# An antibody Fv against an Alteromonadales monooxygenase

Our target was an antibiotic biosynthesis monooxygenase from Alteromonadales: MITRKWTAPIPTSKRDEYIDYIMQTGFADYKSTKGNIGAFLTLEEKDNKLYFTTLTFWDSYESIKNFAGENYHLAKYYPKDDDFLIDKPKYVEHQEVVYGNSEAIRMDT

Our starting binder was an antibody Fv with a heavy and a light chain: VH: QVQLVQSGAELKKPGASVKLSCKASGYTFTDYLMSWVKQATGQGLEWIGEIDPEEDYTYYNEKFKGRATLTADKSTSTAYMELRSLRSEDSAVYFCARGGGSTDFDIWGTGTTVTVSS VL: DIQMTQSPSSLSASVGDRVTITCKASDHINGFLAWYQQKPGQAPRLLISGADKLQTGVPSRFSGSGTGKDYTLTISSLQPEDFATYYCQQSRNFPATFGGGTKVEIK

Modelled complex:
Amino acid sequence: MITRKWTAPIPTSKRDEYIDYIMQTGFADYKSTKGNIGAFLTLEEKDNKLYFTTLTFWDSYESIKNFAGENYHLAKYYPKDDDFLIDKPKYVEHQEVVYGNSEAIRMDT
Amino acid sequence: QVQLVQSGAELKKPGASVKLSCKASGYTFTDYLMSWVKQATGQGLEWIGEIDPEEDYTYYNEKFKGRATLTADKSTSTAYMELRSLRSEDSAVYFCARGGGSTDFDIWGTGTTVTVSS
Amino acid sequence: DIQMTQSPSSLSASVGDRVTITCKASDHINGFLAWYQQKPGQAPRLLISGADKLQTGVPSRFSGSGTGKDYTLTISSLQPEDFATYYCQQSRNFPATFGGGTKVEIK
């Protein structure tokens, strides 16, 4: 199991609009990509910005490539991300999960 | 001003190789992917592949895999495409374009005409 | 590969006409669509990104729309400088693919 982690800042005034956008784009794609195990959207307010993190879980690097392309280290951006993001990281982080002790957490909305 | 300036026209025989250059200026070369795009005379556009100049990672359209090689030189802000085993159907204008296969292409090079004839 | 079917392949129009060009993807591309203009002997020029986002310096008579598989470029009042070939391009899935082009000619 592999995590893919992306973090970027947005203006605090765009919180709800961005959440709606990322649910229709990135999180819709996570759900529809074979080998995605789960995804979390988290936020932290810092320095008058909201730092959003996508933390996603995948069964293989092959599944990540089906989402992100062959150069899977590159961040994947959606057509209107520039309307929200203050800064756009070029790369994302991947880590191997070596231990987990949790049942699935679901925040259905 | 952001520019991509490409090397001059090439006349080649079948079976030869060609190496095209694309010099970037006006932006940080390693911040963006660079793609190459083929346009045969009177034909549409075809994506060849991309390079990440920061990490030298490449990805190719399967149609060109094994014949095209993309490279980049950070020190001169120049991208290169080598095309081997040239055929008459490789006669085309070749563009470099800023972006990748998962993006649009917001800056295009001037184009290099390659003519392959016996 | 996602195939992009662009129509019409050519059209004739007069200055002042409203022109509509369509692009249909073989699978859902959900706004990962760009439009380009190309004049003879020139490189393509990006007009619209994200299906409907007009690029800086592009006249407001150009607009894009569409969702899912079906996308449209509209020129509200055709000008002499708009006679060119137009291409759509998807960036949803590798490899990036282009429509076959629409040549807009003077009537």

The site combined the target's helical residues Gln24, Thr25, Ala28, Asp29, Asp82 and Asp83 with loop residues from Gly69 to Lys80 and from Lys88 to Tyr91. Numbering ran sequentially along each chain, without an antibody scheme. All structures came from modelling, and all effects on binding were computed from them, not measured.

At the start, heavy CDR-H2 lay against the target's Glu70, Asn71 and Tyr91, and heavy Asp52 formed a salt bridge with target Lys90. Light Phe32 rested on the target's Tyr78 and Pro79, while charged light-chain residues paired with target Asp29, Lys80 and Asp83. Each mutant was built on the running best and compared with it.

## The target's Glu70, Asp29 and Lys90

We began with heavy Y59L/light N30R, which came out ahead in the prediction. In CDR-H2, heavy Leu59 leaned on target Glu70 as the tyrosine had. In CDR-L1, light Asn30 had lacked a steady partner, whereas the longer, positive arginine formed a salt bridge with target Asp29. That pairing was a plausible source of the gain, though this mutant could not separate the edits. Both were carried forward.

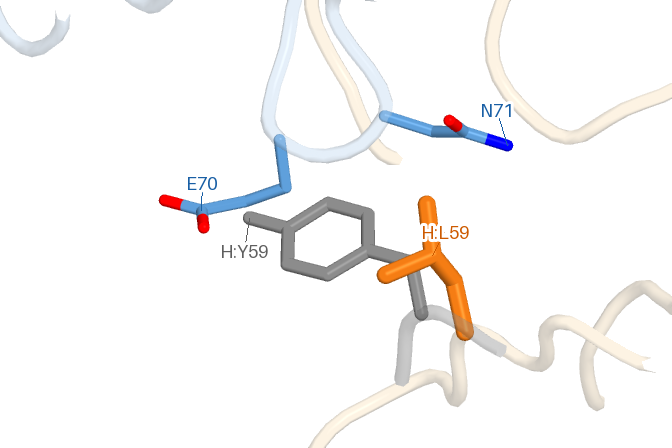
Heavy Y59L beside target Glu70 and Asn71, with the old side chain in gray, the new one in orange and target residues in blue. Here and below, any dashes link polar atoms that lie close in one sampled model; the text goes by what most predictions agree on, which may be fewer bonds.

Heavy D31L was predicted to bind more weakly than the running best. Aspartate and leucine alike only grazed target Lys90 from this CDR-H1 position, so direct contacts did not explain the loss. Perhaps a hydrophobic side chain was poorly suited to a spot with so little to cover. Heavy Asp31 stayed.

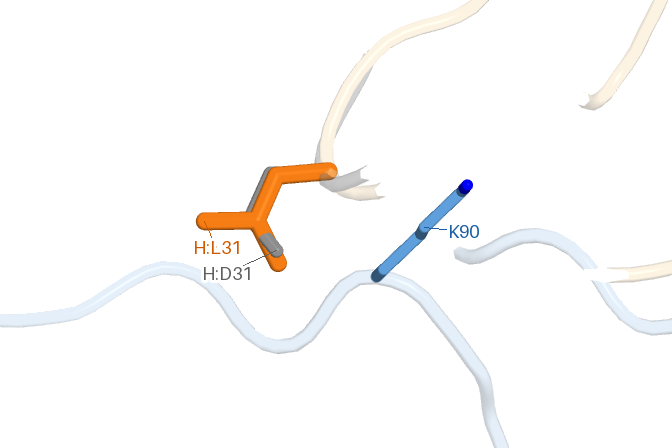
Heavy D31L near target Lys90.

## CDR-H2 and the flanking loops

With heavy E55P/light D52N, the prediction fell far behind. Heavy Glu55 had rested against target Tyr91, and light Asp52, in CDR-L2, had formed a salt bridge with target Lys80. The mutant could not be placed reliably on the target, so there were no new contacts to read. Proline may have distorted CDR-H2, and asparagine removed a charge, but their shares were unknown. Neither was kept.

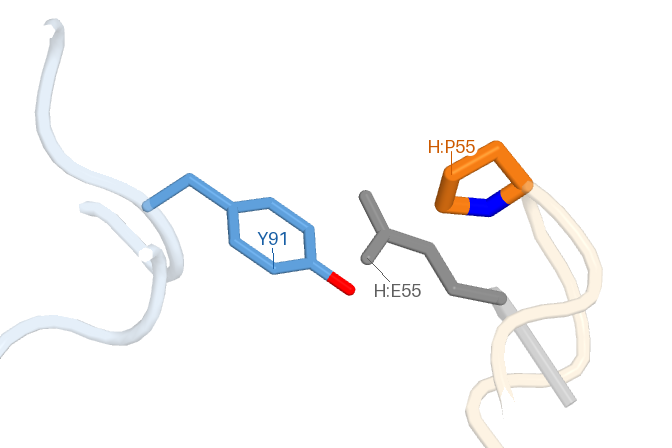
Heavy E55P with target Tyr91.

Heavy E50R/Y57I was predicted to bind far more weakly and was dropped. In the running best, these CDR-H2 residues faced the same target loop, with heavy Glu50 brushing target Leu74 and heavy Tyr57 lying against target Asn71. No dependable arrangement emerged for the mutant. Reversing a charge or replacing a broad ring with a branched side chain could each have spoiled the fit.

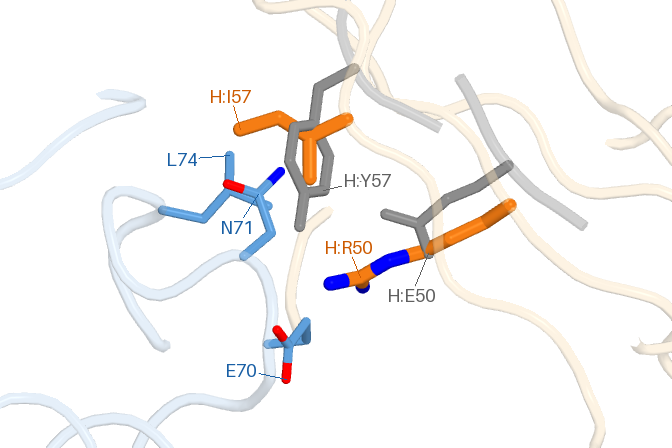
Heavy E50R/Y57I with target Glu70, Asn71 and Leu74.

Heavy L59P came out behind in the prediction. Proline still touched target Glu70, but contacts shifted elsewhere. Heavy Tyr57 and light Lys53 gained hydrogen bonds to the target backbone at Glu70 and Pro79, respectively. Light Phe32 traded target Pro79 for Lys76, and light Asp52 lost its salt bridge to target Lys80. This suggested that proline's constrained backbone had changed how the whole Fv sat. The leucine remained.

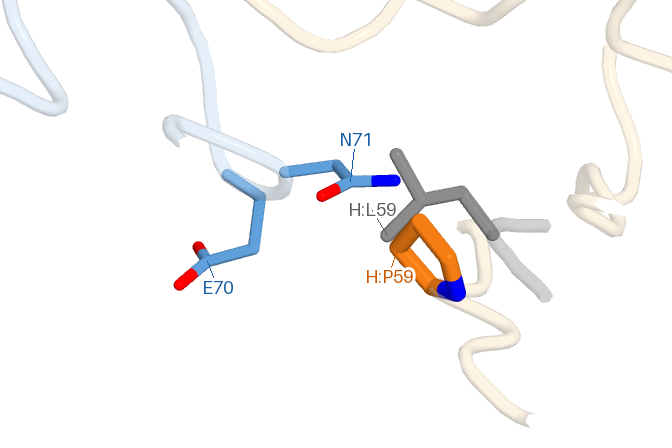
Heavy L59P beside target Glu70 and Asn71.

For heavy T30W/light G50Y, predicted binding was much weaker, and both edits were discarded. Heavy Thr30, in CDR-H1, had used its backbone to hydrogen-bond with target Lys90, while light Gly50, in CDR-L2, had skimmed the target's Pro79 and Lys80. The mutant's placement was too uncertain to interpret. Either large ring might have crowded its surroundings or reshaped its loop.

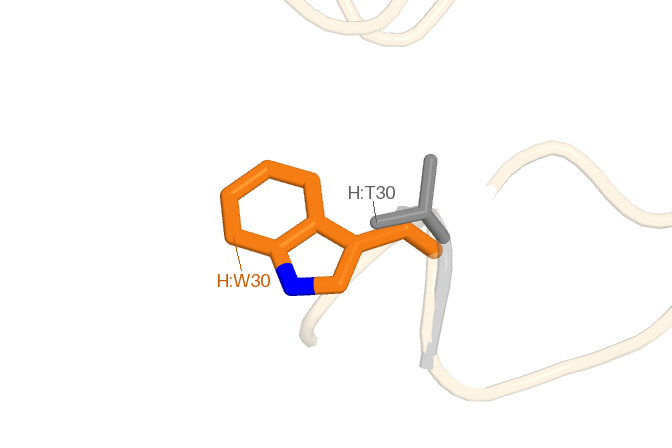
Heavy T30W, with no target residue near enough to be drawn.

Heavy D52W/E55V landed far behind in the prediction and was set aside. Heavy Asp52 had both paired with target Lys90 and hydrogen-bonded to target Tyr91, the ring on which heavy Glu55 rested. The modelling gave no trustworthy complex afterward. Putting hydrophobic side chains in place of these acids probably left a charged, polar patch poorly matched, and tryptophan's bulk may have added to the trouble.

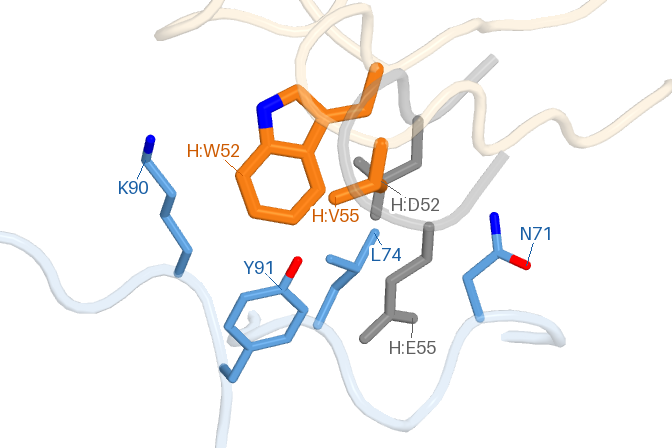
Heavy D52W/E55V with target Asn71, Leu74, Lys90 and Tyr91.

The mutant carrying heavy T30A/E55P was predicted to bind far more weakly, so the running best stood. The old residues had supplied the backbone hydrogen bond to target Lys90 and packing against target Tyr91, and the mutant had no reliable binding geometry. Alanine could in principle have kept a backbone bond, and heavy E55P had now appeared in two large losses. Suspicion therefore fell on proline, although it was never tested alone.

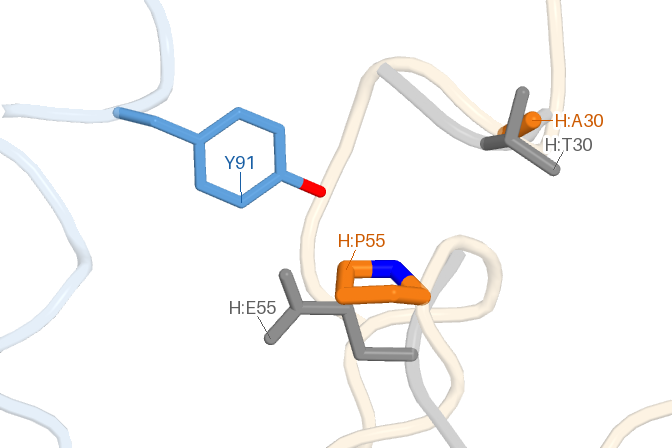
Heavy T30A/E55P with target Tyr91.

Heavy D52E/light R92K came out behind in the prediction and was not kept. Heavy Glu52 preserved the bonds to the target's Lys90 and Tyr91 and added packing on its Leu74 and Tyr91. In CDR-L3, light Lys92 behaved like the arginine, pairing with target Asp29 while sitting near the like charge of target Lys76. Heavy Tyr57 gained contact with target His73, and the backbone of heavy Thr58 bonded to target Asn71, but heavy Glu54 slipped off target Tyr91. The contacts offered no clear explanation, and they showed that conserving charge and adding contacts did not guarantee a gain.

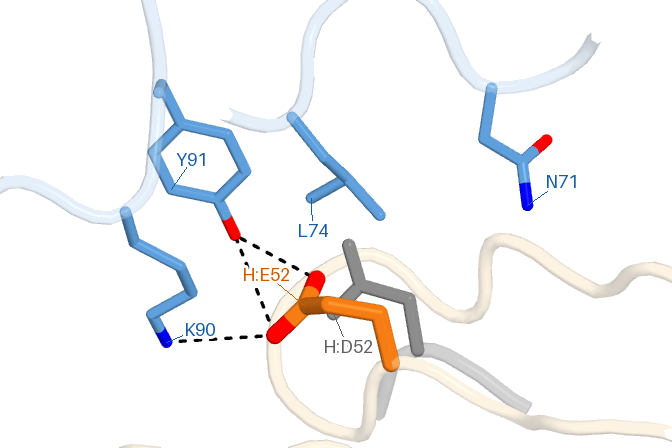
Heavy D52E among target Asn71, Leu74, Lys90 and Tyr91.

## CDR-H3 and the Glu70 loop

Heavy G101M/light F94E was predicted to bind more tightly. Neither old residue had held a steady contact in the running best. Heavy Met101 now reached from CDR-H3 to the target's Tyr77, Lys88 and Lys90, where a flexible, nonpolar side chain could suit an aromatic ring and the hydrocarbon stems of lysines. Light Glu94, in CDR-L3, settled against target Gly69 and hydrogen-bonded to the backbone of target Glu70. Either edit could have supplied the gain, and both entered the running best.

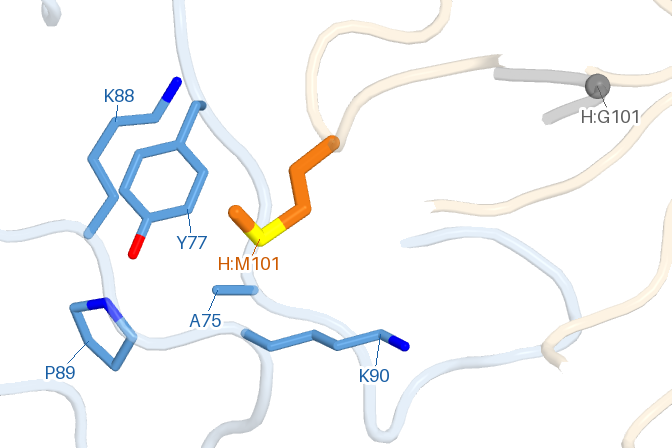
Heavy G101M with target Ala75, Tyr77, Lys88, Pro89 and Lys90, the old binder overlaid on the new pose.

Heavy L59V moved ahead in the prediction and was carried forward. Valine lay against target Glu70, just as tyrosine, leucine and proline had, so that contact could not explain their differences. One possibility was that a compact, beta-branched residue suited the local backbone without proline's restrictions.

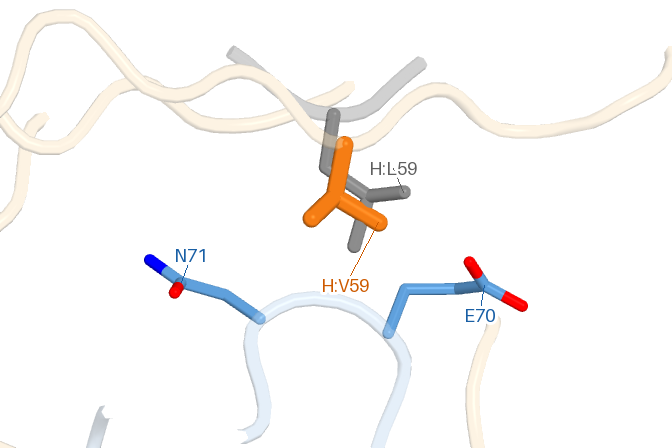
Heavy L59V beside target Glu70 and Asn71.

## Around the target's Pro79, Lys80 and Lys90

Light F32M came out about level in the prediction. Methionine covered the target's Tyr78 and Pro79 as phenylalanine had, suggesting that this CDR-L1 position could manage with nonpolar surface and no ring. Light Arg30 gained packing against target Asp29, light Lys53 bonded to the backbone of target Pro79, and light Asp52 lost its pairing with target Lys80. The running best kept phenylalanine.

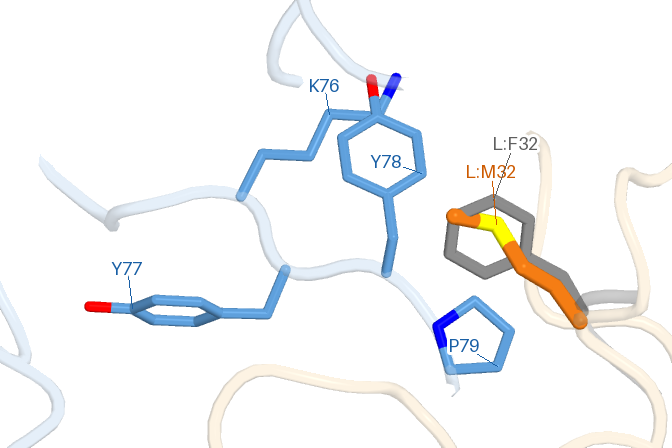
Light F32M with target Lys76, Tyr77, Tyr78 and Pro79.

Heavy D31K/E50D left predicted binding essentially unchanged and was not adopted. Heavy Lys31 grazed target Lys90 as the aspartate had, and shortening heavy Glu50 removed its faint contact with target Leu74. Unless the edits offset each other, heavy position 31 did not need a negative charge, and the earlier leucine may have suffered for being nonpolar. The bridge from light Asp52 to target Lys80 again vanished at no net cost.

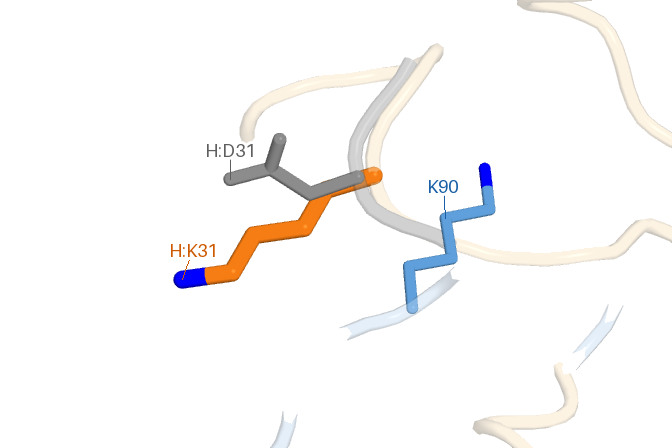
Heavy D31K near target Lys90.

Heavy D52H/light D52V was predicted to bind far more weakly and went no further. The edits removed the acidic partners of target Lys90 and Lys80, respectively, and the mutant found no convincing placement. Because the light-chain bridge had looked dispensable, losing heavy Asp52 seemed the likelier cause, though valine could have disturbed CDR-L2 in its own way.

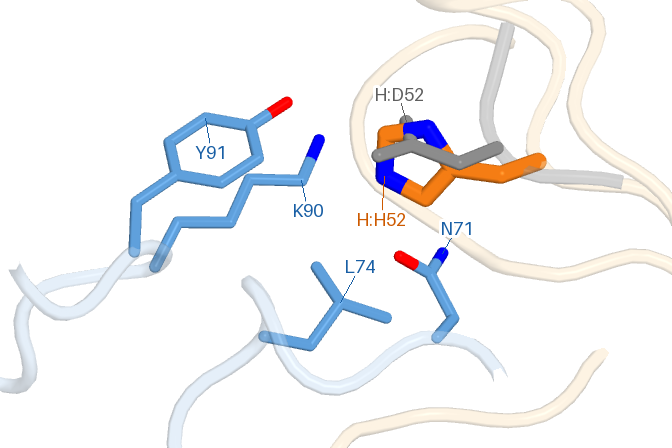
Heavy D52H with target Asn71, Leu74, Lys90 and Tyr91.

## The light chain at the Asp29 helix

Light R30Y fell behind in the prediction. Light Arg30 had formed a salt bridge with target Asp29 and a hydrogen bond to the backbone of target Gln24. Tyrosine made neither and merely brushed target Pro79. This lone edit supported the idea that arginine's reach and charge mattered here, and the arginine stayed.

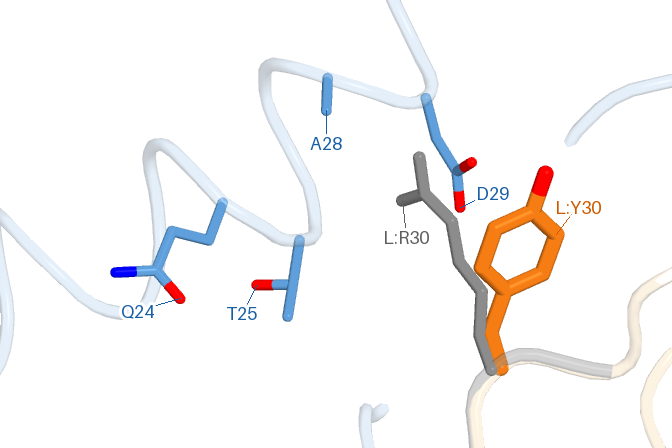
Light R30Y with target Gln24, Thr25, Ala28 and Asp29.

Light G31E/R92Y came out ahead in the prediction, and both edits were kept. Light Arg92 had paired with target Asp29 at the price of sitting near positive target Lys76. Neutral tyrosine hydrogen-bonded to that aspartate and lay against it, plausibly relieving the repulsion. In CDR-L1, light Gly31 had skimmed target Pro79, and glutamate only skimmed that residue and target Lys80. Light Arg30 added packing on target Asp29 and light Phe32 on target Tyr77, while light Asp52 lost its bridge to target Lys80. The contacts pointed toward the tyrosine, but neither edit was tested separately.

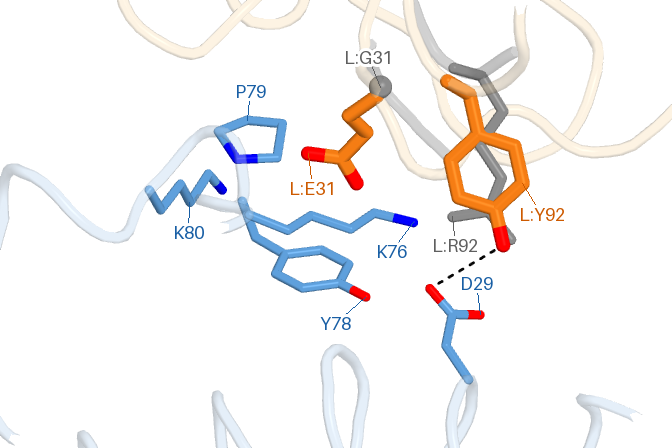
Light G31E/R92Y with target Asp29, Lys76, Tyr78, Pro79 and Lys80.

## The whole interface

The best design overall was this: VH: QVQLVQSGAELKKPGASVKLSCKASGYTFTDYLMSWVKQATGQGLEWIGEIDPEEDYTVYNEKFKGRATLTADKSTSTAYMELRSLRSEDSAVYFCARGGMSTDFDIWGTGTTVTVSS VL: DIQMTQSPSSLSASVGDRVTITCKASDHIREFLAWYQQKPGQAPRLLISGADKLQTGVPSRFSGSGTGKDYTLTISSLQPEDFATYYCQQSYNEPATFGGGTKVEIK

It differed from the start by heavy Y59V/G101M and light N30R/G31E/R92Y/F94E. It came out far ahead of the start in the prediction, with a confidently modelled interface.

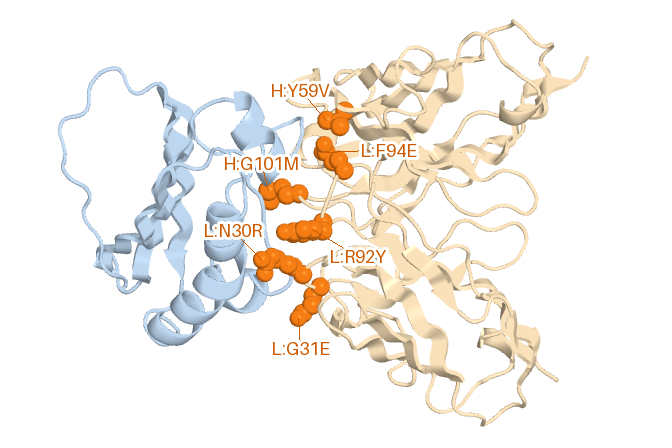
The whole final complex, with the target in pale blue, the binder in pale orange and side chains that differ from the start as orange spheres.

So what did this target want? At its Lys90 and Tyr91, the predictions favored an acidic CDR-H2, with heavy Asp52 supported by heavy Glu54 and Glu55 and the backbone of heavy Thr30. Nonpolar side chains suited the middle of the site: heavy Leu33 on target Leu74, heavy Met101 against the target's Tyr77, Pro89 and Lys90, and phenylalanine or methionine at light position 32 over target Tyr78 and Pro79. At target Glu70, the favored design placed compact heavy Val59, with heavy Tyr57 and light Glu94 bonding to the target backbone. At target Asp29, it combined positive light Arg30 with neutral, hydrogen-bonding light Tyr92.

The predictions disfavored proline in CDR-H2, leucine at heavy position 31 and tyrosine at light position 30. With less certainty, because the edits came in pairs, they also argued against large rings at heavy position 30 and light position 50, arginine at heavy position 50 alongside isoleucine at heavy position 57, and positive charge near target Lys76. The salt bridge to target Lys80 appeared expendable, whereas every mutant that replaced heavy Asp52 was predicted to bind more weakly.